# A minibinder against a Spirochaetales CoA-binding protein

A tyrosine stands out at this site, offering a broad aromatic ring from a helix next to an arginine-bearing loop. It belongs to a CoA-binding protein from Spirochaetales, the target of a 72-residue helical minibinder. Every complex described here was modeled, and every binding outcome is a prediction drawn from those models.

Target sequence: MTNPAERTVVVLGASDRTDRYSNRAVKELLAHGFKTIPVHPTVKTVYGLPVVPNLDSISPGVDTLTVYVSSQHASPMKESILKLKPKRVIFNPGAENEELEKALDREGIPWMHTCSLVLLSTGRF

Starting binder: DNDDDADKVPRKFMKYWKKVDKVLKRIRKLKKKSPRRARRVLRRLKKKVEKHLRRHFPSQLESFREIAKGYE

This is the structural model for those sequences.
Amino acid sequence: MTNPAERTVVVLGASDRTDRYSNRAVKELLAHGFKTIPVHPTVKTVYGLPVVPNLDSISPGVDTLTVYVSSQHASPMKESILKLKPKRVIFNPGAENEELEKALDREGIPWMHTCSLVLLSTGRF
Amino acid sequence: DNDDDADKVPRKFMKYWKKVDKVLKRIRKLKKKSPRRARRVLRRLKKKVEKHLRRHFPSQLESFREIAKGYE
């Protein structure tokens, strides 16, 4: 339906360690043709992509924010996430965040508890 | 440090999902030969998976139900 290359996906907490599922998510998003923006405070590159240190420099037009960080680390980013205005937010297993979910509800931003890798592998991303 | 939090739960979930995915693939193949048997196997899988998710990964239950609809 929508061309993946026109869909920007932000990966919050994208690791450069290949044994981490956030790393695999970046790899699989690229393999499926999505424009992929990895975000991590200290990682510099992932699969040749520059890693952005925070959300504040990311332009509007984000299709999906997929969250791989715990609620403890994601909650301080609430205002930046709301300002980003993604079309949807995915909370991967372990990233569930009631405070952020309530804030997203108030702003009318859809969110779901799911697993991005499962959605990619089943064609549902 | 953020990496560690994010990796522990997705890893355990994905190990379980790989087992589930194998059965779903077999159901898709079985559906071509014996639709009634495929429905029975799917029903049993859904019951088992939903019990497991409710106990261990409750936030993933609704997403699994949506995915499973694609195999009906």

The binder began by presenting its first and third helices. From helix 1, V9, P10, F13, M14 and W17 covered a largely nonpolar target surface formed by that tyrosine, Y21, with P93, G94, C115, L117 and V118. From helix 3, S59, Q60 and S63 hydrogen-bonded to the target's E96 and T114. Each step made one or more swaps in the best binder so far, the working design.

## Helix 3 and the target's C-terminal stretch

Introduced into the starting binder, A6S, S59Q and S63L produced a large predicted loss in binding. A6 had only grazed the target's Y68, V69 and P93, whereas S59 had hydrogen-bonded to target E96 and S63 to target T114. The variant had no reliable pose. Leucine cannot replace a hydroxyl and glutamine reaches much farther than serine, so I suspect the helix 3 swaps, though the three were not separated.

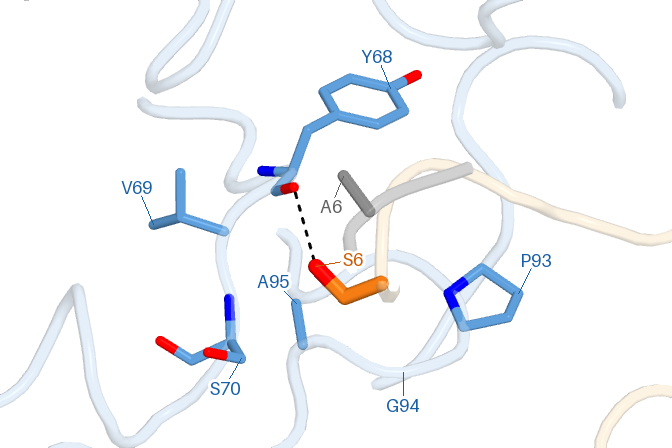
A6S near target Y68, V69 and P93, with the old side chain gray, the new one orange and target residues blue. Only one of the repeated predictions is pictured each time, with dashes for its possible hydrogen bonds; the text goes by what most predictions agree on, which may be fewer bonds.

Under I67V, modeled binding was worse. I67 had made a backbone hydrogen bond to the target's R124, but valine only brushed that residue and target V118 and T122. Binder M14 picked up target C115, without making up the difference. The shorter side chain probably seated this part of helix 3 less well.

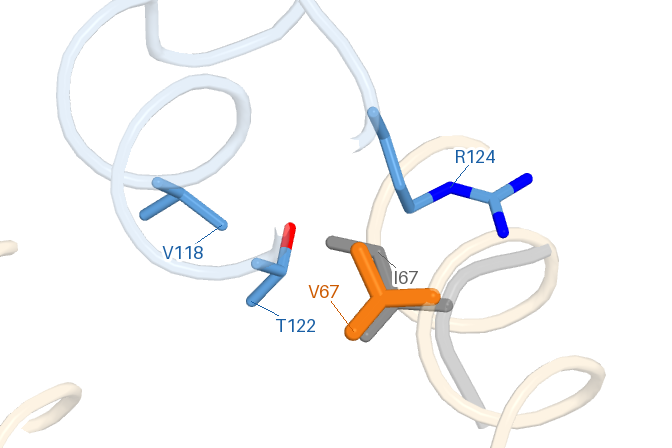
I67V beside target V118, T122 and R124.

## Helix 1 along the tyrosine and the proline loop

Once D7E, K19P and R28K were in the sequence, predicted affinity was higher, and this became the working design. E7 kept the aspartate's contact with target R20 and its hydrogen bond to the backbone of target Y21, and its longer chain also lay against Y21. Positions 19 and 28 made no lasting target contact before or after. Elsewhere, binder I67 settled onto target L119 and T122, while binder D3 lost its hydrogen bonds to target S15 and H40. No single swap could be credited.

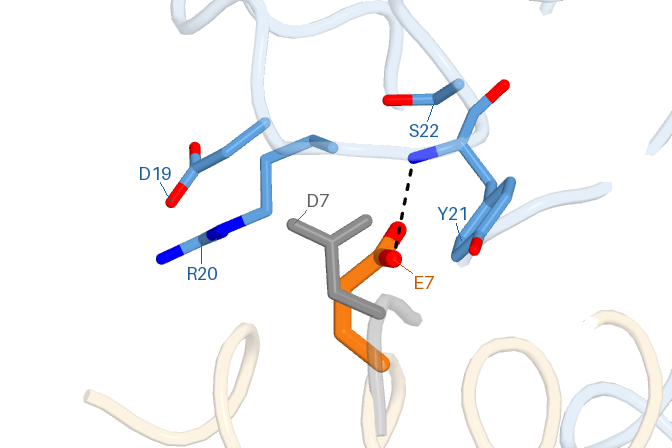
D7E next to target D19, R20, Y21 and S22.

Bearing D3L, V9N and I67S, the binder was predicted to bind far less strongly. D3 had scarcely reached the target, but V9 had covered target P93 and G94, and I67 had rested on target L119, T122 and R124. No convincing complex emerged. Making both of those packing residues polar plausibly removed nonpolar contact from both helices at once.

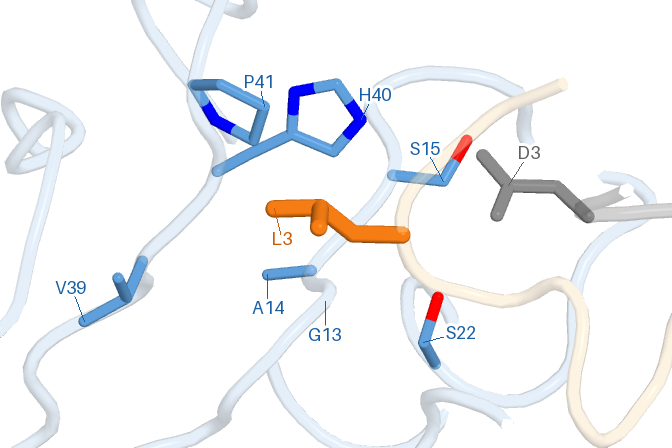
D3L, with the variant laid onto the earlier pose, near target S15, H40 and P41.

The combination of V9I, S59D and S63V produced a steep fall in computed binding. Again the binder could not be placed with confidence. Isoleucine is a modest enlargement of the valine over target P93. The other swaps look harsher, since aspartate would bring a negative charge toward target E96 and valine has no hydroxyl for target T114, but that is an inference.

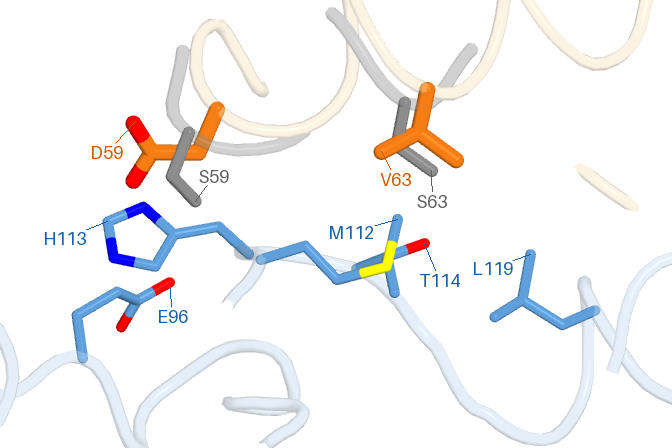
S63V and S59D facing target E96, H113 and T114.

Under E7Q, V9S and G70T, predicted binding was weaker. Q7 still touched target R20 but lost both the packing and the backbone hydrogen bond at target Y21. S9 held target P93 and let go of G94. T70 leaned on target R124, which the glycine had hardly reached. The losses along helix 1 may have outweighed that addition.

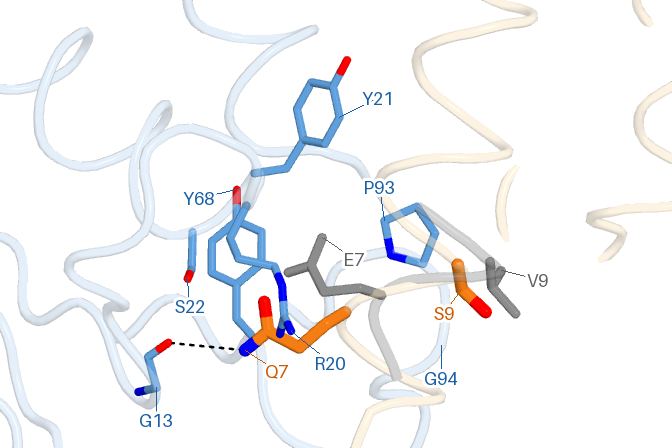
E7Q and V9S near target R20, Y21, P93 and G94.

## The polar face of helix 3 and positions off the interface

With E62K in the sequence, computed affinity was essentially unchanged, and the swap was not kept. Neither side chain made a steady contact with the target, which probably explains why even a charge reversal was tolerated so near the interface serines.

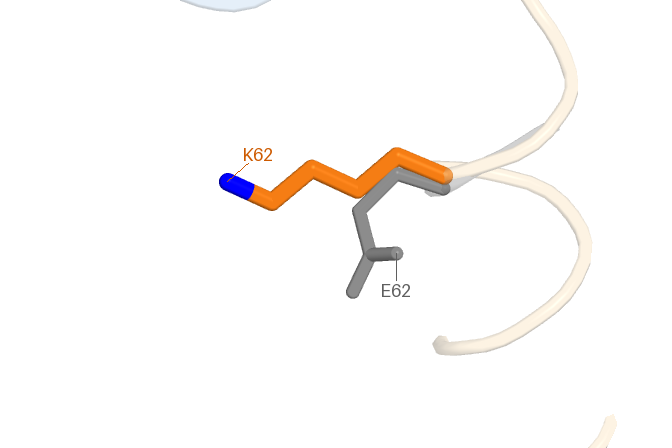
E62K, with no target residue close enough to be drawn.

Carrying A6Q, Q60L and S63L, the binder was expected to bind much more weakly. A6 had no steady partner. Q60, however, had lain against target P93 and T114 and hydrogen-bonded to the T114 backbone, and S63 had bonded to the same threonine. The variant found no dependable pose. Leucines offer bulk but no side-chain hydrogen bonds, so they would likely leave the threonine's polar groups unsatisfied.

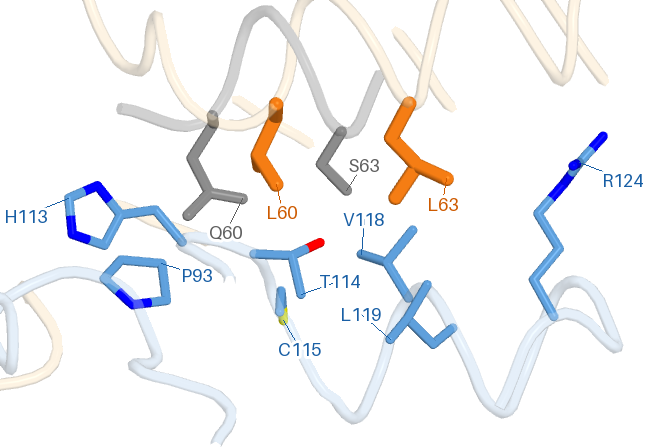
Q60L and S63L around target P93, H113, T114 and C115.

Introduced into the working design, K29R produced no net change in predicted binding and was left behind. Both basic side chains stayed clear of the target. Binder M14 lost its contact with target L117, apparently at little cost.

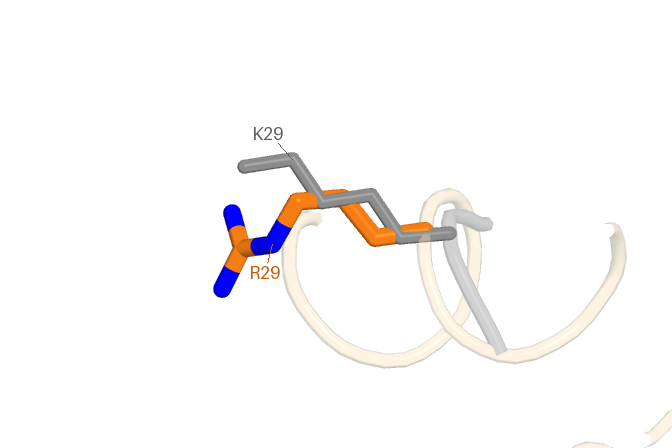
K29R, with no target residue near enough to appear.

Under S63T, E66D and G70D, modeled binding was far worse. Yet T63 kept the hydrogen bond to target T114. Where E66 and G70 had barely met target R124, D66 made a backbone hydrogen bond and D70 a salt bridge, and binder Q60 added a bond to the target's C115 backbone. Meanwhile binder I67 came off target L119 and T122. The new polar contacts may have been a poor exchange for that packing, but the contacts do not account for so large a drop.

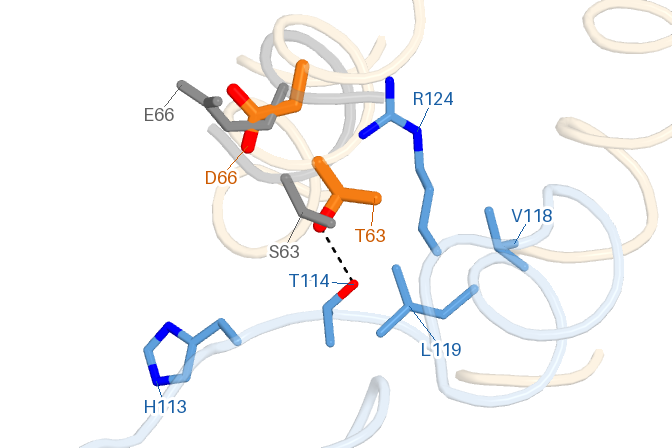
S63T and E66D near target T114, L119 and R124.

Once S59G was in place, predicted affinity was much lower. The serine had hydrogen-bonded to target E96 and fitted against E96 and H113, whereas glycine kept only a faint touch on H113. Binder M14 also left target L117. This lone swap suggests that the small hydroxyl is an anchor, although glycine may also have loosened helix 3.

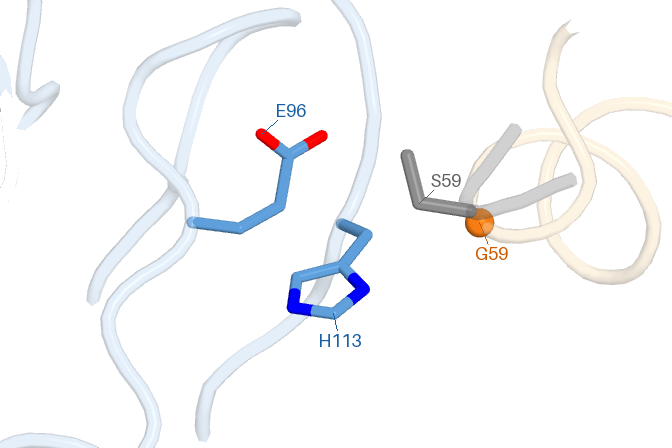
S59G opposite target E96 and H113.

## The acidic start of helix 1

Bearing E7D, the binder bound with about the same predicted strength, so E7 stayed. The aspartate kept target R20 but exchanged Y21 for hydrogen bonds to target S22 and packing on Y68. Binder D1 paired with target R17, and binder D3 regained target S15 and H40. Against that, binder D4 lost its salt bridge to target R20, and binder I67 its packing on target L119 and T122. Either acid seemed to serve, which cautions against giving D7E alone the credit for the earlier gain.

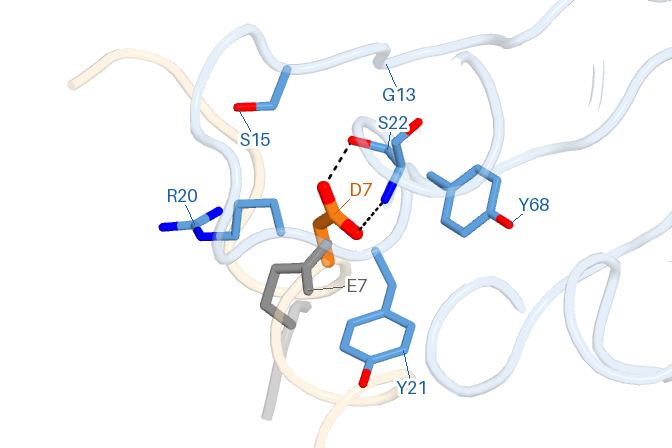
E7D among target R20, Y21, S22 and Y68.

Together, D4I, E7K and I67Q produced a large loss in computed binding. D4 had formed a salt bridge with target R20, E7 had engaged target R20 and Y21, and I67 had covered target L119 and T122. No trustworthy pose remained. Removing both acids and setting a lysine by the arginine probably turned attraction into repulsion, while the glutamine made a nonpolar contact polar.

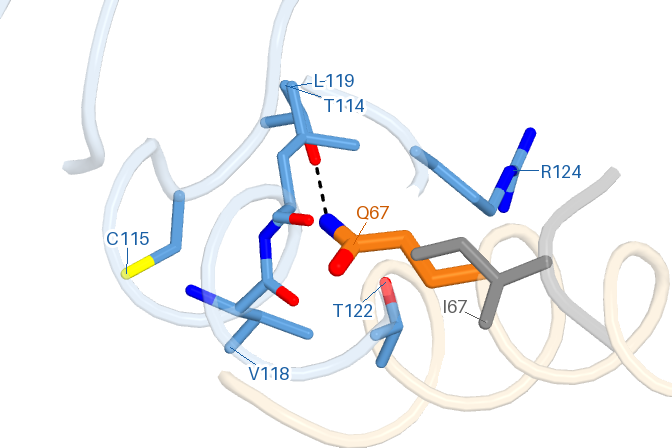
I67Q near target V118, L119, T122 and R124.

Under A6S, E7D and Q60M, predicted binding was much poorer. The model gave no secure placement. E7D had been neutral alone and A6 had no steady contact, so suspicion falls on Q60M. Methionine matches glutamine's length but lacks the amide that bonded to the target's T114 backbone. A combined effect remains possible.

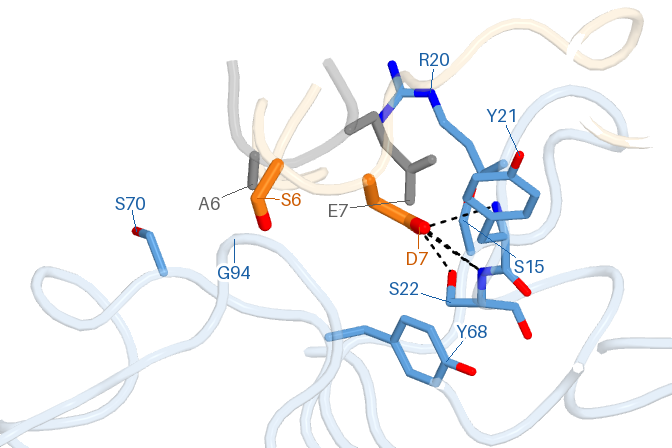
E7D and A6S near target R20, Y21, Y68 and S70.

## The nonpolar face of helix 1 and the N-terminal tail

With F13H in the sequence, modeled affinity was far lower. Phenylalanine had spanned target P93, C115 and V118. Histidine kept P93, gave up C115 and V118, and hydrogen-bonded to the target's G94 backbone. The whole pose shifted: binder E7 traded its bond with target Y21 for one with S15, binder V9 reached target Y68, and the salt bridge from binder D4 and the contact of binder M14 with target L117 disappeared. The larger, nonpolar ring seems to hold helix 1 in register.

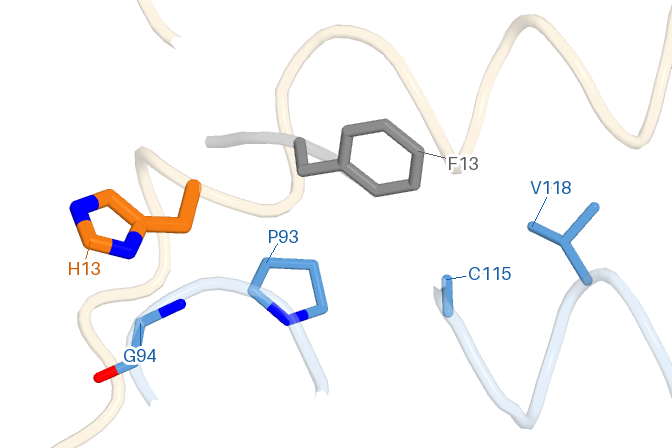
F13H against target P93, G94, C115 and V118.

Carrying N2I, the binder had much the same predicted affinity, and the swap was not retained. N2 had no steady partner, whereas isoleucine nestled against target H40, P41, V69 and H73. Binder D3 bonded to target S15 and H40 but came close to the like charge of target D16, and binder M14 lost target L117. Ordering a loose tail may cost about as much as such packing returns.

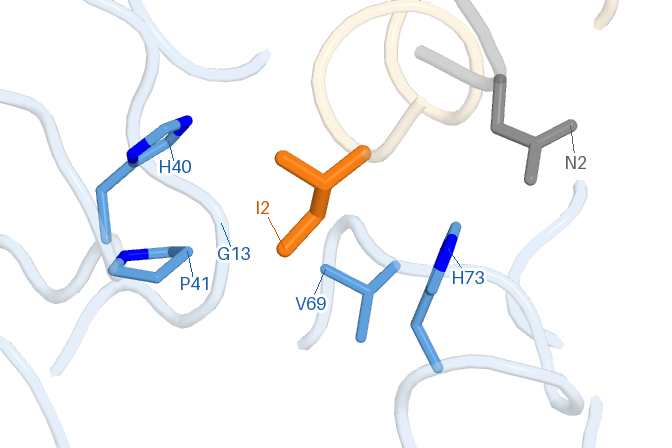
N2I, with the old binder laid onto the new pose, near target H40, P41, V69 and H73.

Introduced into the working design, M14W produced a loss in predicted binding. Tryptophan kept methionine's contacts with target Y21 and L117 and added V118, so the contacts alone do not explain the result. A rigid indole may fit this space less comfortably than a flexible methionine.

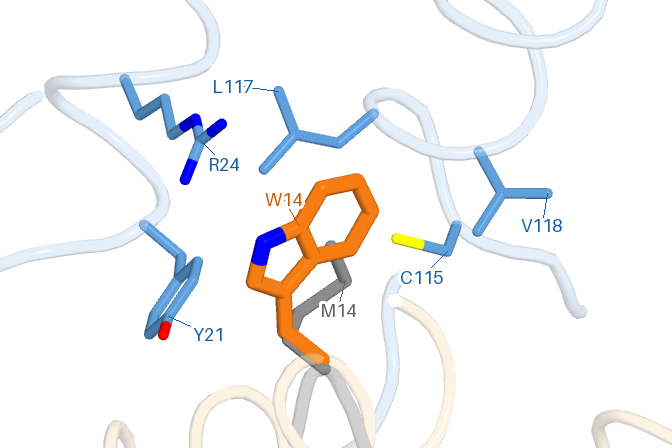
M14W beside target Y21, L117 and V118.

Under P10M, computed binding was better, and the swap was carried forward. Proline had touched target Y21 and P93. Methionine kept both and extended to target Y68 and C115. Binder A6 now rested on target V69 and S70, and binder D3 hydrogen-bonded to target H73. The longer nonpolar chain probably filled space that proline left open, and restoring a backbone NH may also have steadied helix 1.

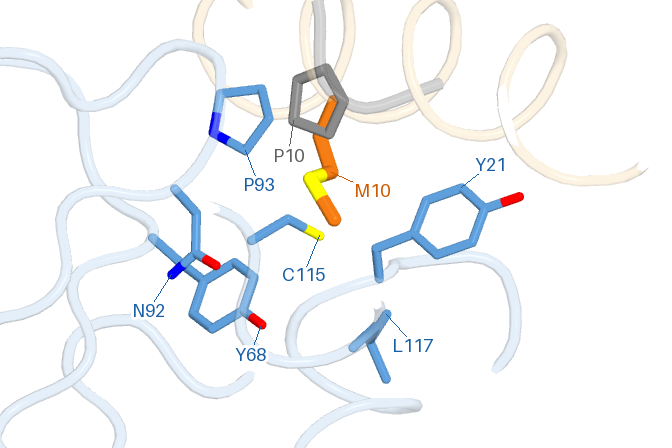
P10M among target Y21, Y68, P93 and C115.

## The whole interface

That variant was the best of the run. It carried D7E, P10M, K19P and R28K, had a confidently modeled interface, and was predicted to bind far better than the starting binder.

Final binder: DNDDDAEKVMRKFMKYWKPVDKVLKRIKKLKKKSPRRARRVLRRLKKKVEKHLRRHFPSQLESFREIAKGYE

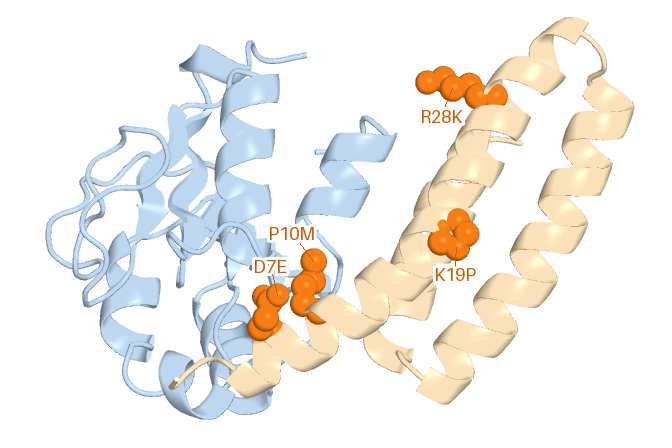
The final complex, with the target pale blue, the binder pale orange and the side chains that differ from the start as orange spheres.

The predictions favor a nonpolar face on helix 1 over the target's Y21, Y68, P93, C115 and V118. On the binder, that means a long, flexible methionine at 10, phenylalanine at 13 and methionine at 14, flanked by V9 and W17. Near target R20 they favor acidic residues, with D4 alongside either glutamate or aspartate at 7.

On helix 3 they favor serine at 59 for target E96 and isoleucine at 67 for target L119 and T122. Q60 and S63 also look worth keeping as hydrogen-bond partners for target T114, though neither was changed alone.

They argue against a polar ring at binder position 13, a bulky one at 14, and trimming 59 or 67. Less directly, they disfavor nonpolar replacements at 60 and 63 and positive charge at 7. Extra contacts from the tail, or from acids facing target R124, brought no predicted benefit in the variants tried.